Sequence changes in a minibinder designed against acetolactate synthase

The target was acetolactate synthase from Paracoccaceae.

Target sequence: MAVPSGQAVSLQDVIWNVPGPEGMTLRFRFLAPGIAPGGGVDFDTASADMQHLCDSFALPRIAAQGPHPEQVIISMSDVAVAFGEAAPEATQYFEAFRIEDGACIWEIY

Starting binder sequence: NKEEKEDKELAKEVAEVFKKSKSSEEGVAKMYKIAIKVKDPDKNVKLQKAALKYIAGDKKLLKLFARLLKSGKHGNEDQVDDVLFLIRRLLKQ

A model of the two together, with the target as the first chain:
């Protein structure tokens, strides 16, 4: 799918947290081989791509699914990593967003 | 009381890492590298939280730790969320 950097990006999976006292988090996990060491895509470049993926990929799918999550996580990995499995050799980036007025608002931290 | 004693030991370990470091920024990087090697998820999170307590008053170091968590090698994404949530709260104080 298309992102600002032009790097190759594909969806690995989507993880939905069961609602609890802390709220709901929805994770869109992507594969992006270009973030590997020497691949030419650094964190700042990938961060802009993740903002775009939240706005253009995640938002339309969230709107179709019902209640808005408290937080949306967009993540990238250079190789496929099972959720919750240790992967010390993989490069993984992610950003967190809140949904406000139909847009993904970047949570700086 | 076991948990309180463990917390005190973790605080001492964190302080020792920073004391042996050439800079506070190096100390933060070392704490991150140590934490990602801990296989037990609960111990990993406890170690990261101990590091946060040590740097809680320094927004520059908090931002550095958050960037490392967002842009590194780790295996427990949901546990990183908990630590990032605490960093966000500390930065808003």
């Amino acid at each position: 799918m298309a992102v600002p950097s032009g790097q190759a990006v594909s969806l690995q999976d989507v993880i939905w947290n069961v609602p609890g006292p802390e709220g709901m988090t929805l994770r869109f996990r992507f594969l992006a081989p270009g973030i590997a060491p020497g691949g030419g895509v650094d964190f700042d470049t990938a961060s802009a791509d993740m903002q775009h993926l939240c706005d253009s990929f995640a938002l339309p799918r969230i709107a179709a699914q019902g209640p808005h999550p408290e937080q949306v996580i967009i993540s990238m990995s250079d190789v496929a990593v099972a959720f919750g499995e240790a992967a010390p050799e993989a490069t993984q980036y992610f950003e967190a967003f809140r949904i406000e007025d139909g847009a993904c608002i970047w949570e700086i931290y | 009381n076991k948990e309180e004693k463990e917390d005190k030991e973790l605080a001492k370990e964190v302080a020792e890492v920073f004391k042996k470091s050439k800079s506070s920024e190096e100390g933060v990087a070392k704490m991150y590298k140590i934490a990602i090697k801990v296989k037990d998820p609960d111990k990993n999170v406890k170690l990261q939280k101990a590091a946060l307590k040590y740097i809680a008053g320094d927004k520059k170091l908090l931002k550095l730790f958050a960037r490392l968590l967002k842009s590194g090698k780790h295996g427990n994404e949901d546990q990183v969320d908990d630590v990032l949530f605490l960093i966000r709260r500390l930065l808003k104080q």

All structures and outcomes described here were computed from models of the binding interface, and none was measured.

The first variant placed phenylalanine at the binder's loop residue Lys73 and lysine at its helix 5 residue Ile87. Its predicted interface was likely worse than that of the baseline, the best design so far and here the starting one. Lys73 had only grazed target Pro88, Ala90 and Thr91, and Ile87 had brushed target Tyr109. These light contacts did not explain the result, and the variant could not be placed reliably on the target.

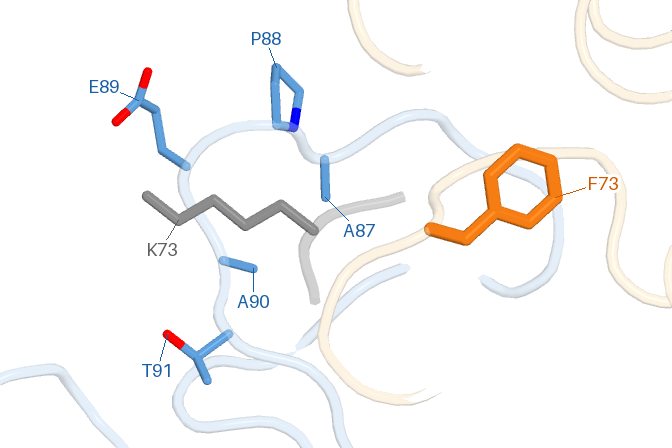
Phenylalanine (orange) in place of binder Lys73 (gray), overlaid on the baseline pose, with target Pro88, Ala90 and Thr91 in blue. Throughout, dashed lines are the polar contacts of just the one model drawn; only those that persist from model to model count as bonds in the text.

Glycine in place of Lys63, with aspartate in place of Asn76, weakened predicted binding. Lys63, in helix 4, had lain against target Tyr109 and hydrogen-bonded to it, while Asn76 in the loop just reached target Gly84. No dependable pose emerged, but glycine would remove the side-chain contact and might loosen the helix.

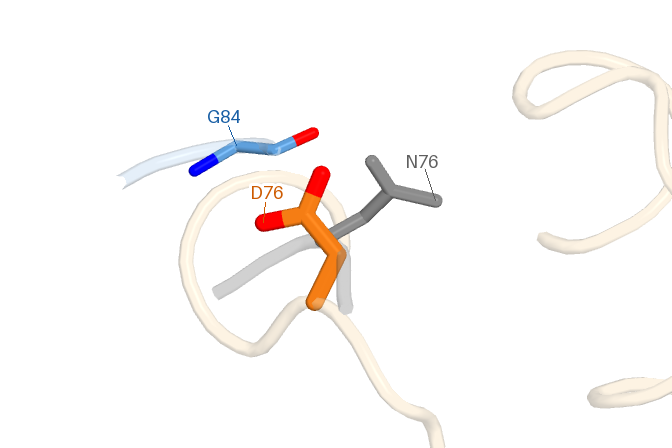
Aspartate in place of binder Asn76, overlaid on the baseline pose, with target Gly84.

A variant with lysine in place of Ser71, arginine in place of Lys73 and glycine in place of Glu77 was expected to bind worse than the baseline. Ser71, in helix 4, had rested against target Phe43 and Tyr93. Glu77, in the loop, had formed salt bridges with target Arg27 and Arg29, which glycine cannot do. That loss was a plausible cause, although the new pose was uncertain and no change was isolated.

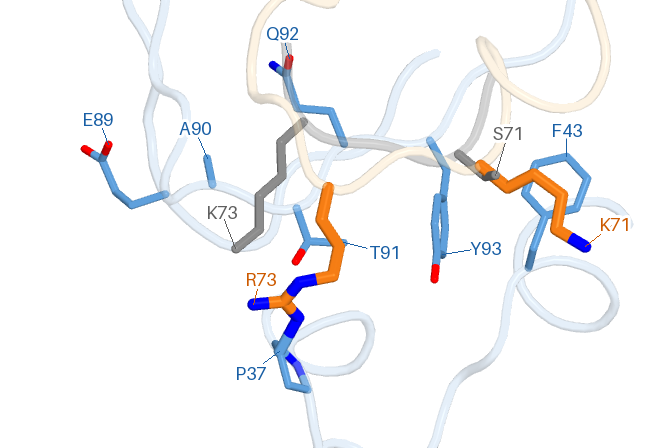
Arginine and lysine in place of binder Lys73 and Ser71, with target Phe43, Thr91 and Tyr93.

With glutamine in place of Lys70, isoleucine in place of His74 and asparagine in place of Phe85, the modelled interface was likely poorer than the baseline's. Lys70, in helix 4, had lain against target Phe43, Phe94 and Tyr109 and formed a salt bridge with target Glu95. His74 in the loop touched the target lightly, and Phe85 in helix 5 had no consistent contact. The variant's placement was unreliable, but the shorter, neutral glutamine could not have kept the charge pair.

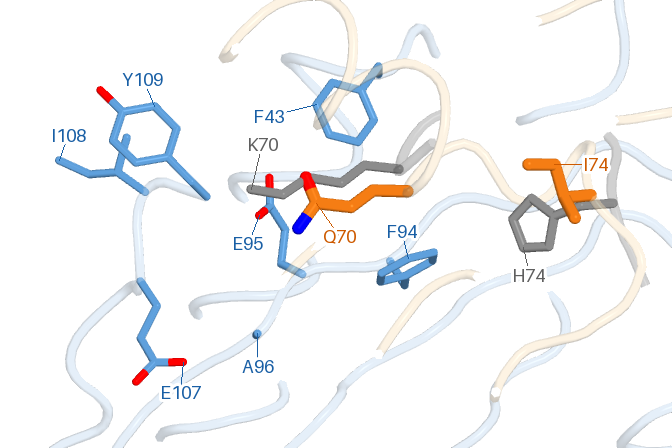
Glutamine and isoleucine in place of binder Lys70 and His74, overlaid on the baseline pose, with target Phe43, Phe94 and Glu95.

Histidine in place of Ser71, with isoleucine in place of Val80, reduced computed binding. Val80, in helix 5, had sat against target Phe94. Both changes added bulk beside aromatic rings of the target, so crowding was possible, though the model was too uncertain to show it.

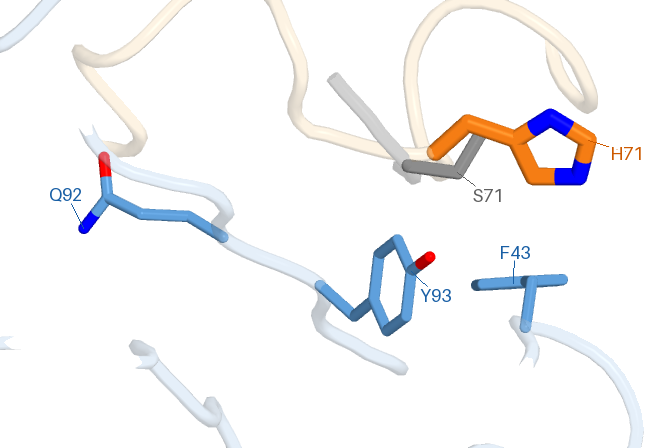
Histidine in place of binder Ser71, with target Phe43, Gln92 and Tyr93.

Next to the baseline, a variant with isoleucine in place of Lys70 and asparagine in place of Gly75 was predicted to bind worse. Gly75, in the loop, had skimmed target residues 85 to 87. The new contacts could not be assigned, but isoleucine offers hydrocarbon without the charged tip that had paired with target Glu95.

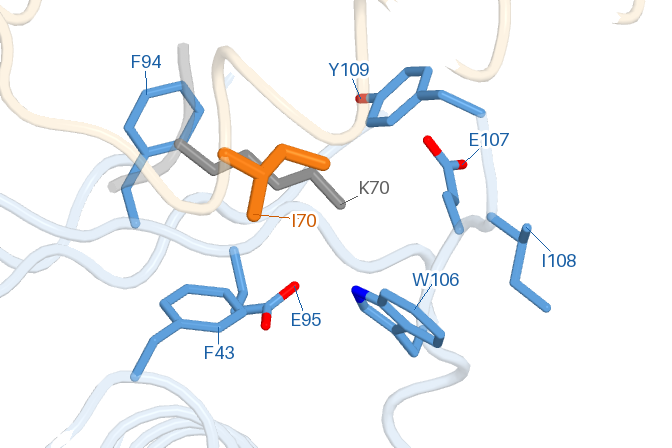
Isoleucine in place of binder Lys70, with target Phe43, Phe94, Glu95 and Ile108.

The computed interface for valine in place of Lys70 and leucine in place of Gly72 was likely worse than the baseline's. Gly72, in the loop, had shared a main-chain hydrogen bond with target Gln92. Leucine may have restricted this turn, and valine lacks lysine's reach and charge, but no trustworthy pose was available to check either idea.

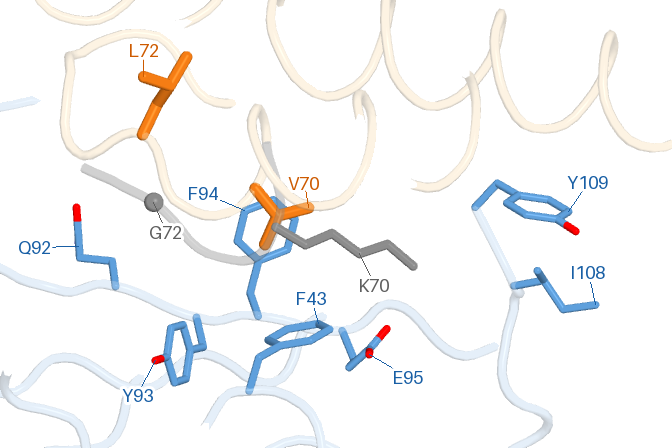
Valine and leucine in place of binder Lys70 and Gly72, overlaid on the baseline pose, with target Gln92, Phe94 and Glu95.

Isoleucine in place of Ser71, with leucine in place of Glu77, weakened predicted binding. The complex was again unresolved. Leucine cannot pair with target Arg27 or Arg29, and branched isoleucine may have fitted poorly beside target Phe43 and Tyr93. The starting design remained the baseline.

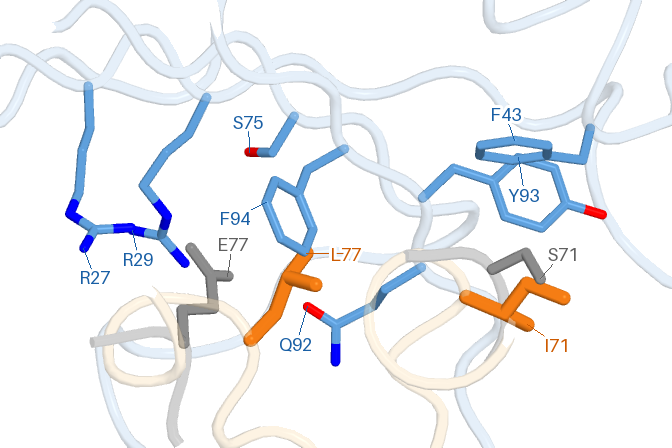
Leucine and isoleucine in place of binder Glu77 and Ser71, with target Arg27, Arg29, Phe43 and Tyr93.

A variant with asparagine in place of Lys73 and tyrosine in place of Asp78 was expected to bind better than the baseline. Asn73 stayed in light contact with the target. Tyr78, in the loop, kept the aspartate's contact with target Phe83 and also reached target Val18, suggesting that a ring suited this nonpolar patch better than a charge. The gain came although binder Gly72 lost its bond to target Gln92 and binder Glu77 its salt bridge to target Arg27. Both changes were carried forward.

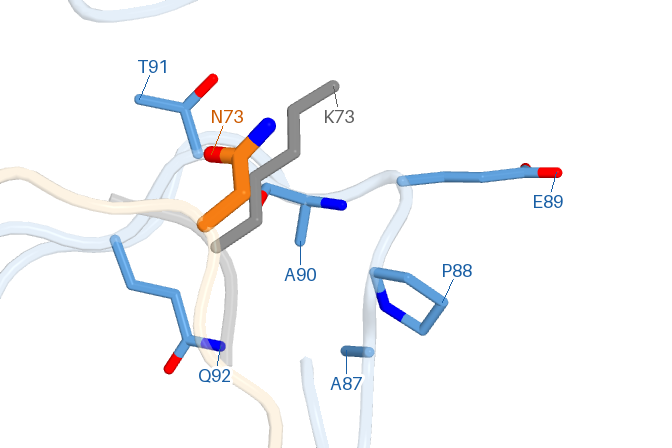
Asparagine in place of binder Lys73, with target Pro88, Ala90, Thr91 and Gln92.

With threonine in place of Asn76 and lysine in place of Arg88, the predicted interface was likely far better than the new baseline's. Thr76 settled against target Gly84, Glu85 and Ala86, a loop that asparagine had merely brushed. In helix 5, Lys88 kept the arginine's salt bridge to target Glu107, added another to target Glu22 and hydrogen-bonded to target Gln71, while its packing shifted from target Tyr109 to Ile108. Closer loop packing and fuller charge pairing may both have helped, and both changes entered the baseline.

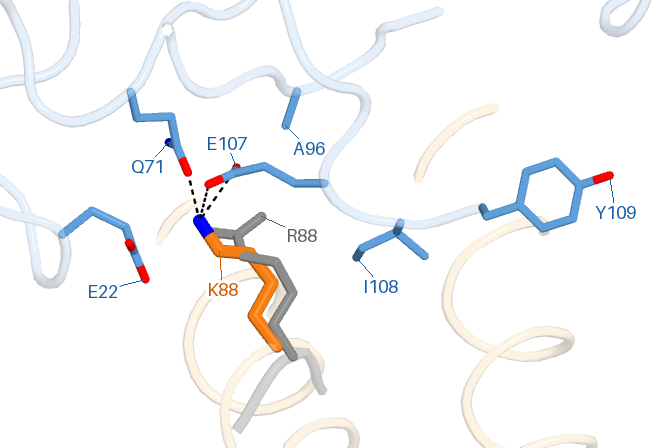
Lysine in place of binder Arg88, with target Glu22, Gln71, Glu107 and Ile108.

Serine in place of Val80, with valine in place of Asp81, lowered modelled binding. Ser80 still lay against target Phe94. Val81, in helix 5, met target Ile73 but gave up the aspartate's salt bridge to target Arg27, probably an unfavorable exchange. Binder Thr76 also lost its packing against target Glu85 and Ala86.

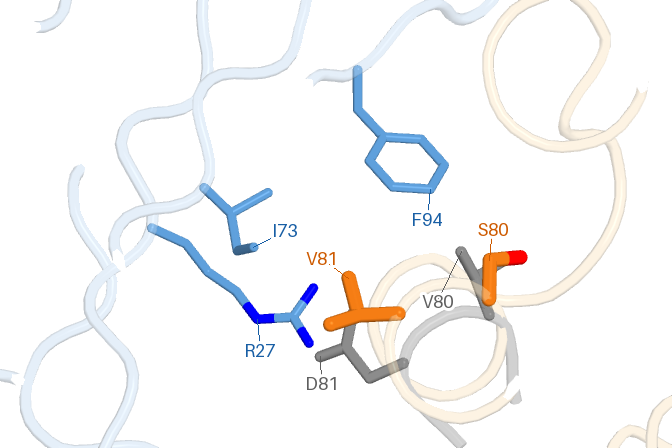
Valine and serine in place of binder Asp81 and Val80, with target Arg27, Ile73 and Phe94.

Next to the baseline, a variant with serine in place of Ile36 and valine in place of Asp81 was predicted to bind far worse. Val81 again traded the salt bridge for contact with target Ile73, although binder Glu77 now paired with target Arg27. Position 36, in helix 2, had no lasting target contact in either form. Serine there may have disturbed the binder's own packing, since the interface did not readily explain the size of the decline.

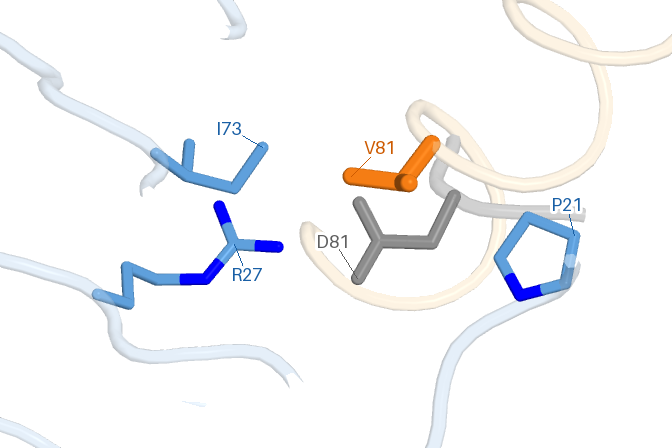
Valine in place of binder Asp81, with target Pro21, Arg27 and Ile73.

The modelled interface for valine in place of Asp81 and alanine in place of Leu84 was likely much worse than the baseline's. Here Val81 scarcely reached target Pro21 and Arg27. Leu84, in helix 5, had lain against target Phe94 and Ile108, whereas alanine met target Phe94 and Tyr109. Its smaller nonpolar surface may have compounded the loss of the salt bridge.

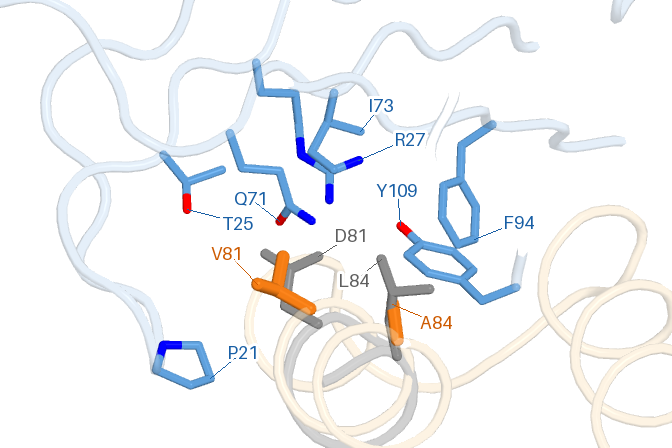
Alanine and valine in place of binder Leu84 and Asp81, with target Pro21, Arg27, Phe94 and Tyr109.

Leucine in place of Ala66, with lysine in place of Glu77, greatly weakened predicted binding. Ala66, in helix 4, had fitted against target Ile108, and Glu77 had paired with target Arg29. The variant had no reliable pose, but lysine would probably be repelled by target Arg27 and Arg29, and leucine may have been too large for its site.

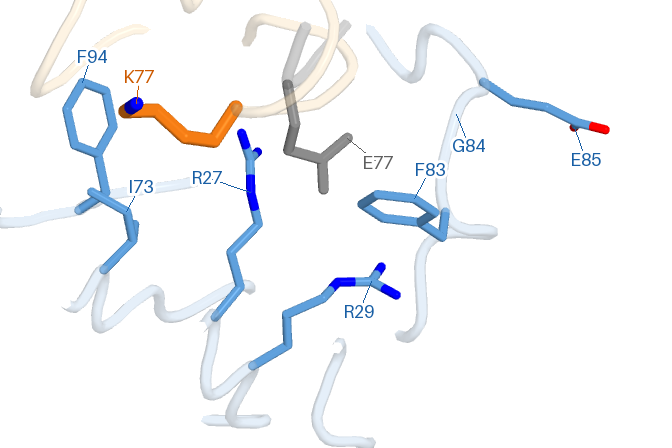
Lysine in place of binder Glu77, with target Arg27, Arg29 and Phe83.

A variant with leucine in place of Gly75 and asparagine in place of Tyr78 was expected to bind far worse than the baseline. Leu75 only grazed target Ala86. Tyrosine had pressed against target Phe83 and Gly84, whereas Asn78 hardly reached target Val18 and Phe83, and binder Leu84 lost its packing with target Phe94. Removal of the ring, a less flexible loop, or both could have been responsible.

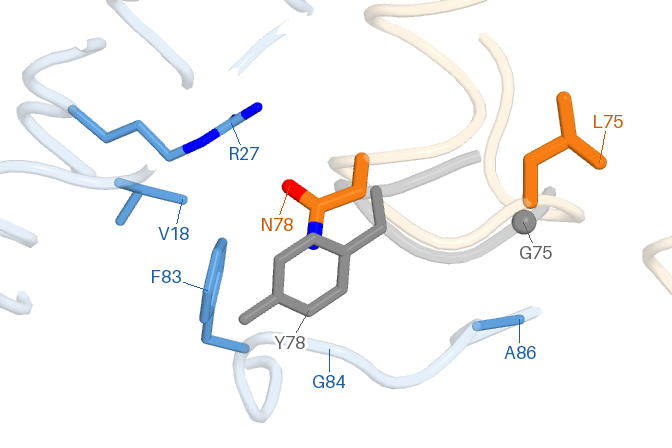
Asparagine and leucine in place of binder Tyr78 and Gly75, with target Val18, Phe83, Gly84 and Ala86.

With leucine in place of Glu13, arginine in place of Lys63 and serine in place of Val80, the computed interface was likely better than the baseline's. Position 13, in helix 1, made no consistent target contact, and position 63 merely shifted a light touch from target Tyr109 to Ile108. Ser80 gave up the contact with target Phe94, while binder Asp81 gained packing against target Pro21 and Tyr109 and a hydrogen bond to the latter. Serine may have allowed this adjustment, which would fit its poorer showing beside Val81, but its effect was not isolated. All three changes were kept.

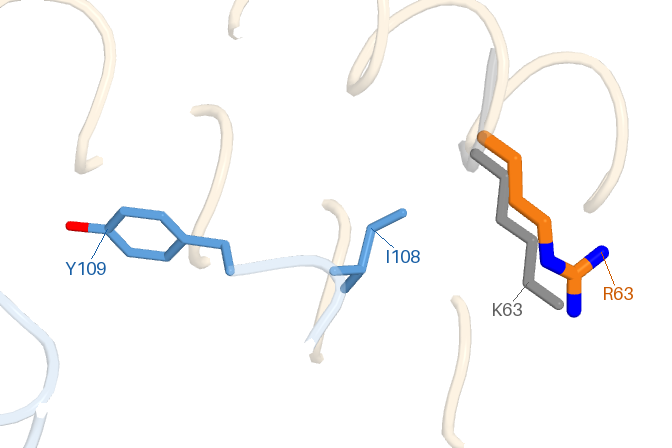
Arginine in place of binder Lys63, with target Ile108 and Tyr109.

This variant was the best overall and was predicted to bind far better than the starting design. It carried Leu13, Arg63, Asn73, Thr76, Tyr78, Ser80 and Lys88.

Final binder sequence: NKEEKEDKELAKLVAEVFKKSKSSEEGVAKMYKIAIKVKDPDKNVKLQKAALKYIAGDKKLLRLFARLLKSGNHGTEYQSDDVLFLIKRLLKQ

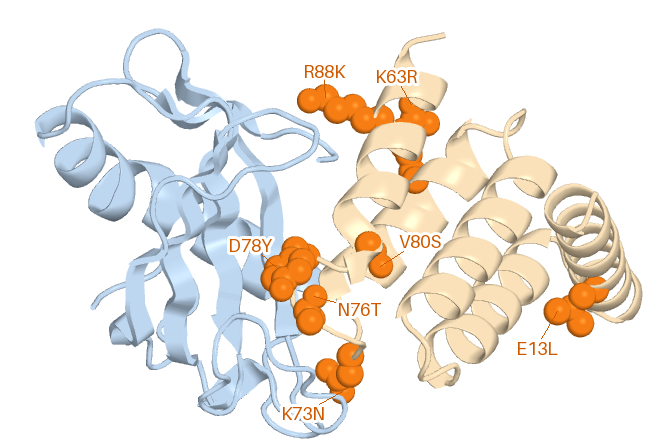
The final complex, with the target pale blue, the binder pale orange and side chains differing from the start as orange spheres.

The predictions favored an interface built from binder helices 4 and 5 and the loop between them, although each preference was inferred from combined changes. They favored complementary charges: lysine at 70 for target Glu95, glutamate at 77 for target Arg29, aspartate at 81 for target Arg27, and lysine at 88 for target Glu22 and Glu107. Binder Arg67, which was never varied, paired with target Asp44. For packing, they favored threonine at 76 and an aromatic ring at 78 along the target's Phe83 and Gly84 loop, leucine at 84 against target Phe94, and small residues at 66 and 71. They disfavored variants that removed the charge at 70, 77 or 81, reversed it at 77, enlarged 66 or 71, shrank 78 or 84, or replaced the loop glycines at 72 and 75.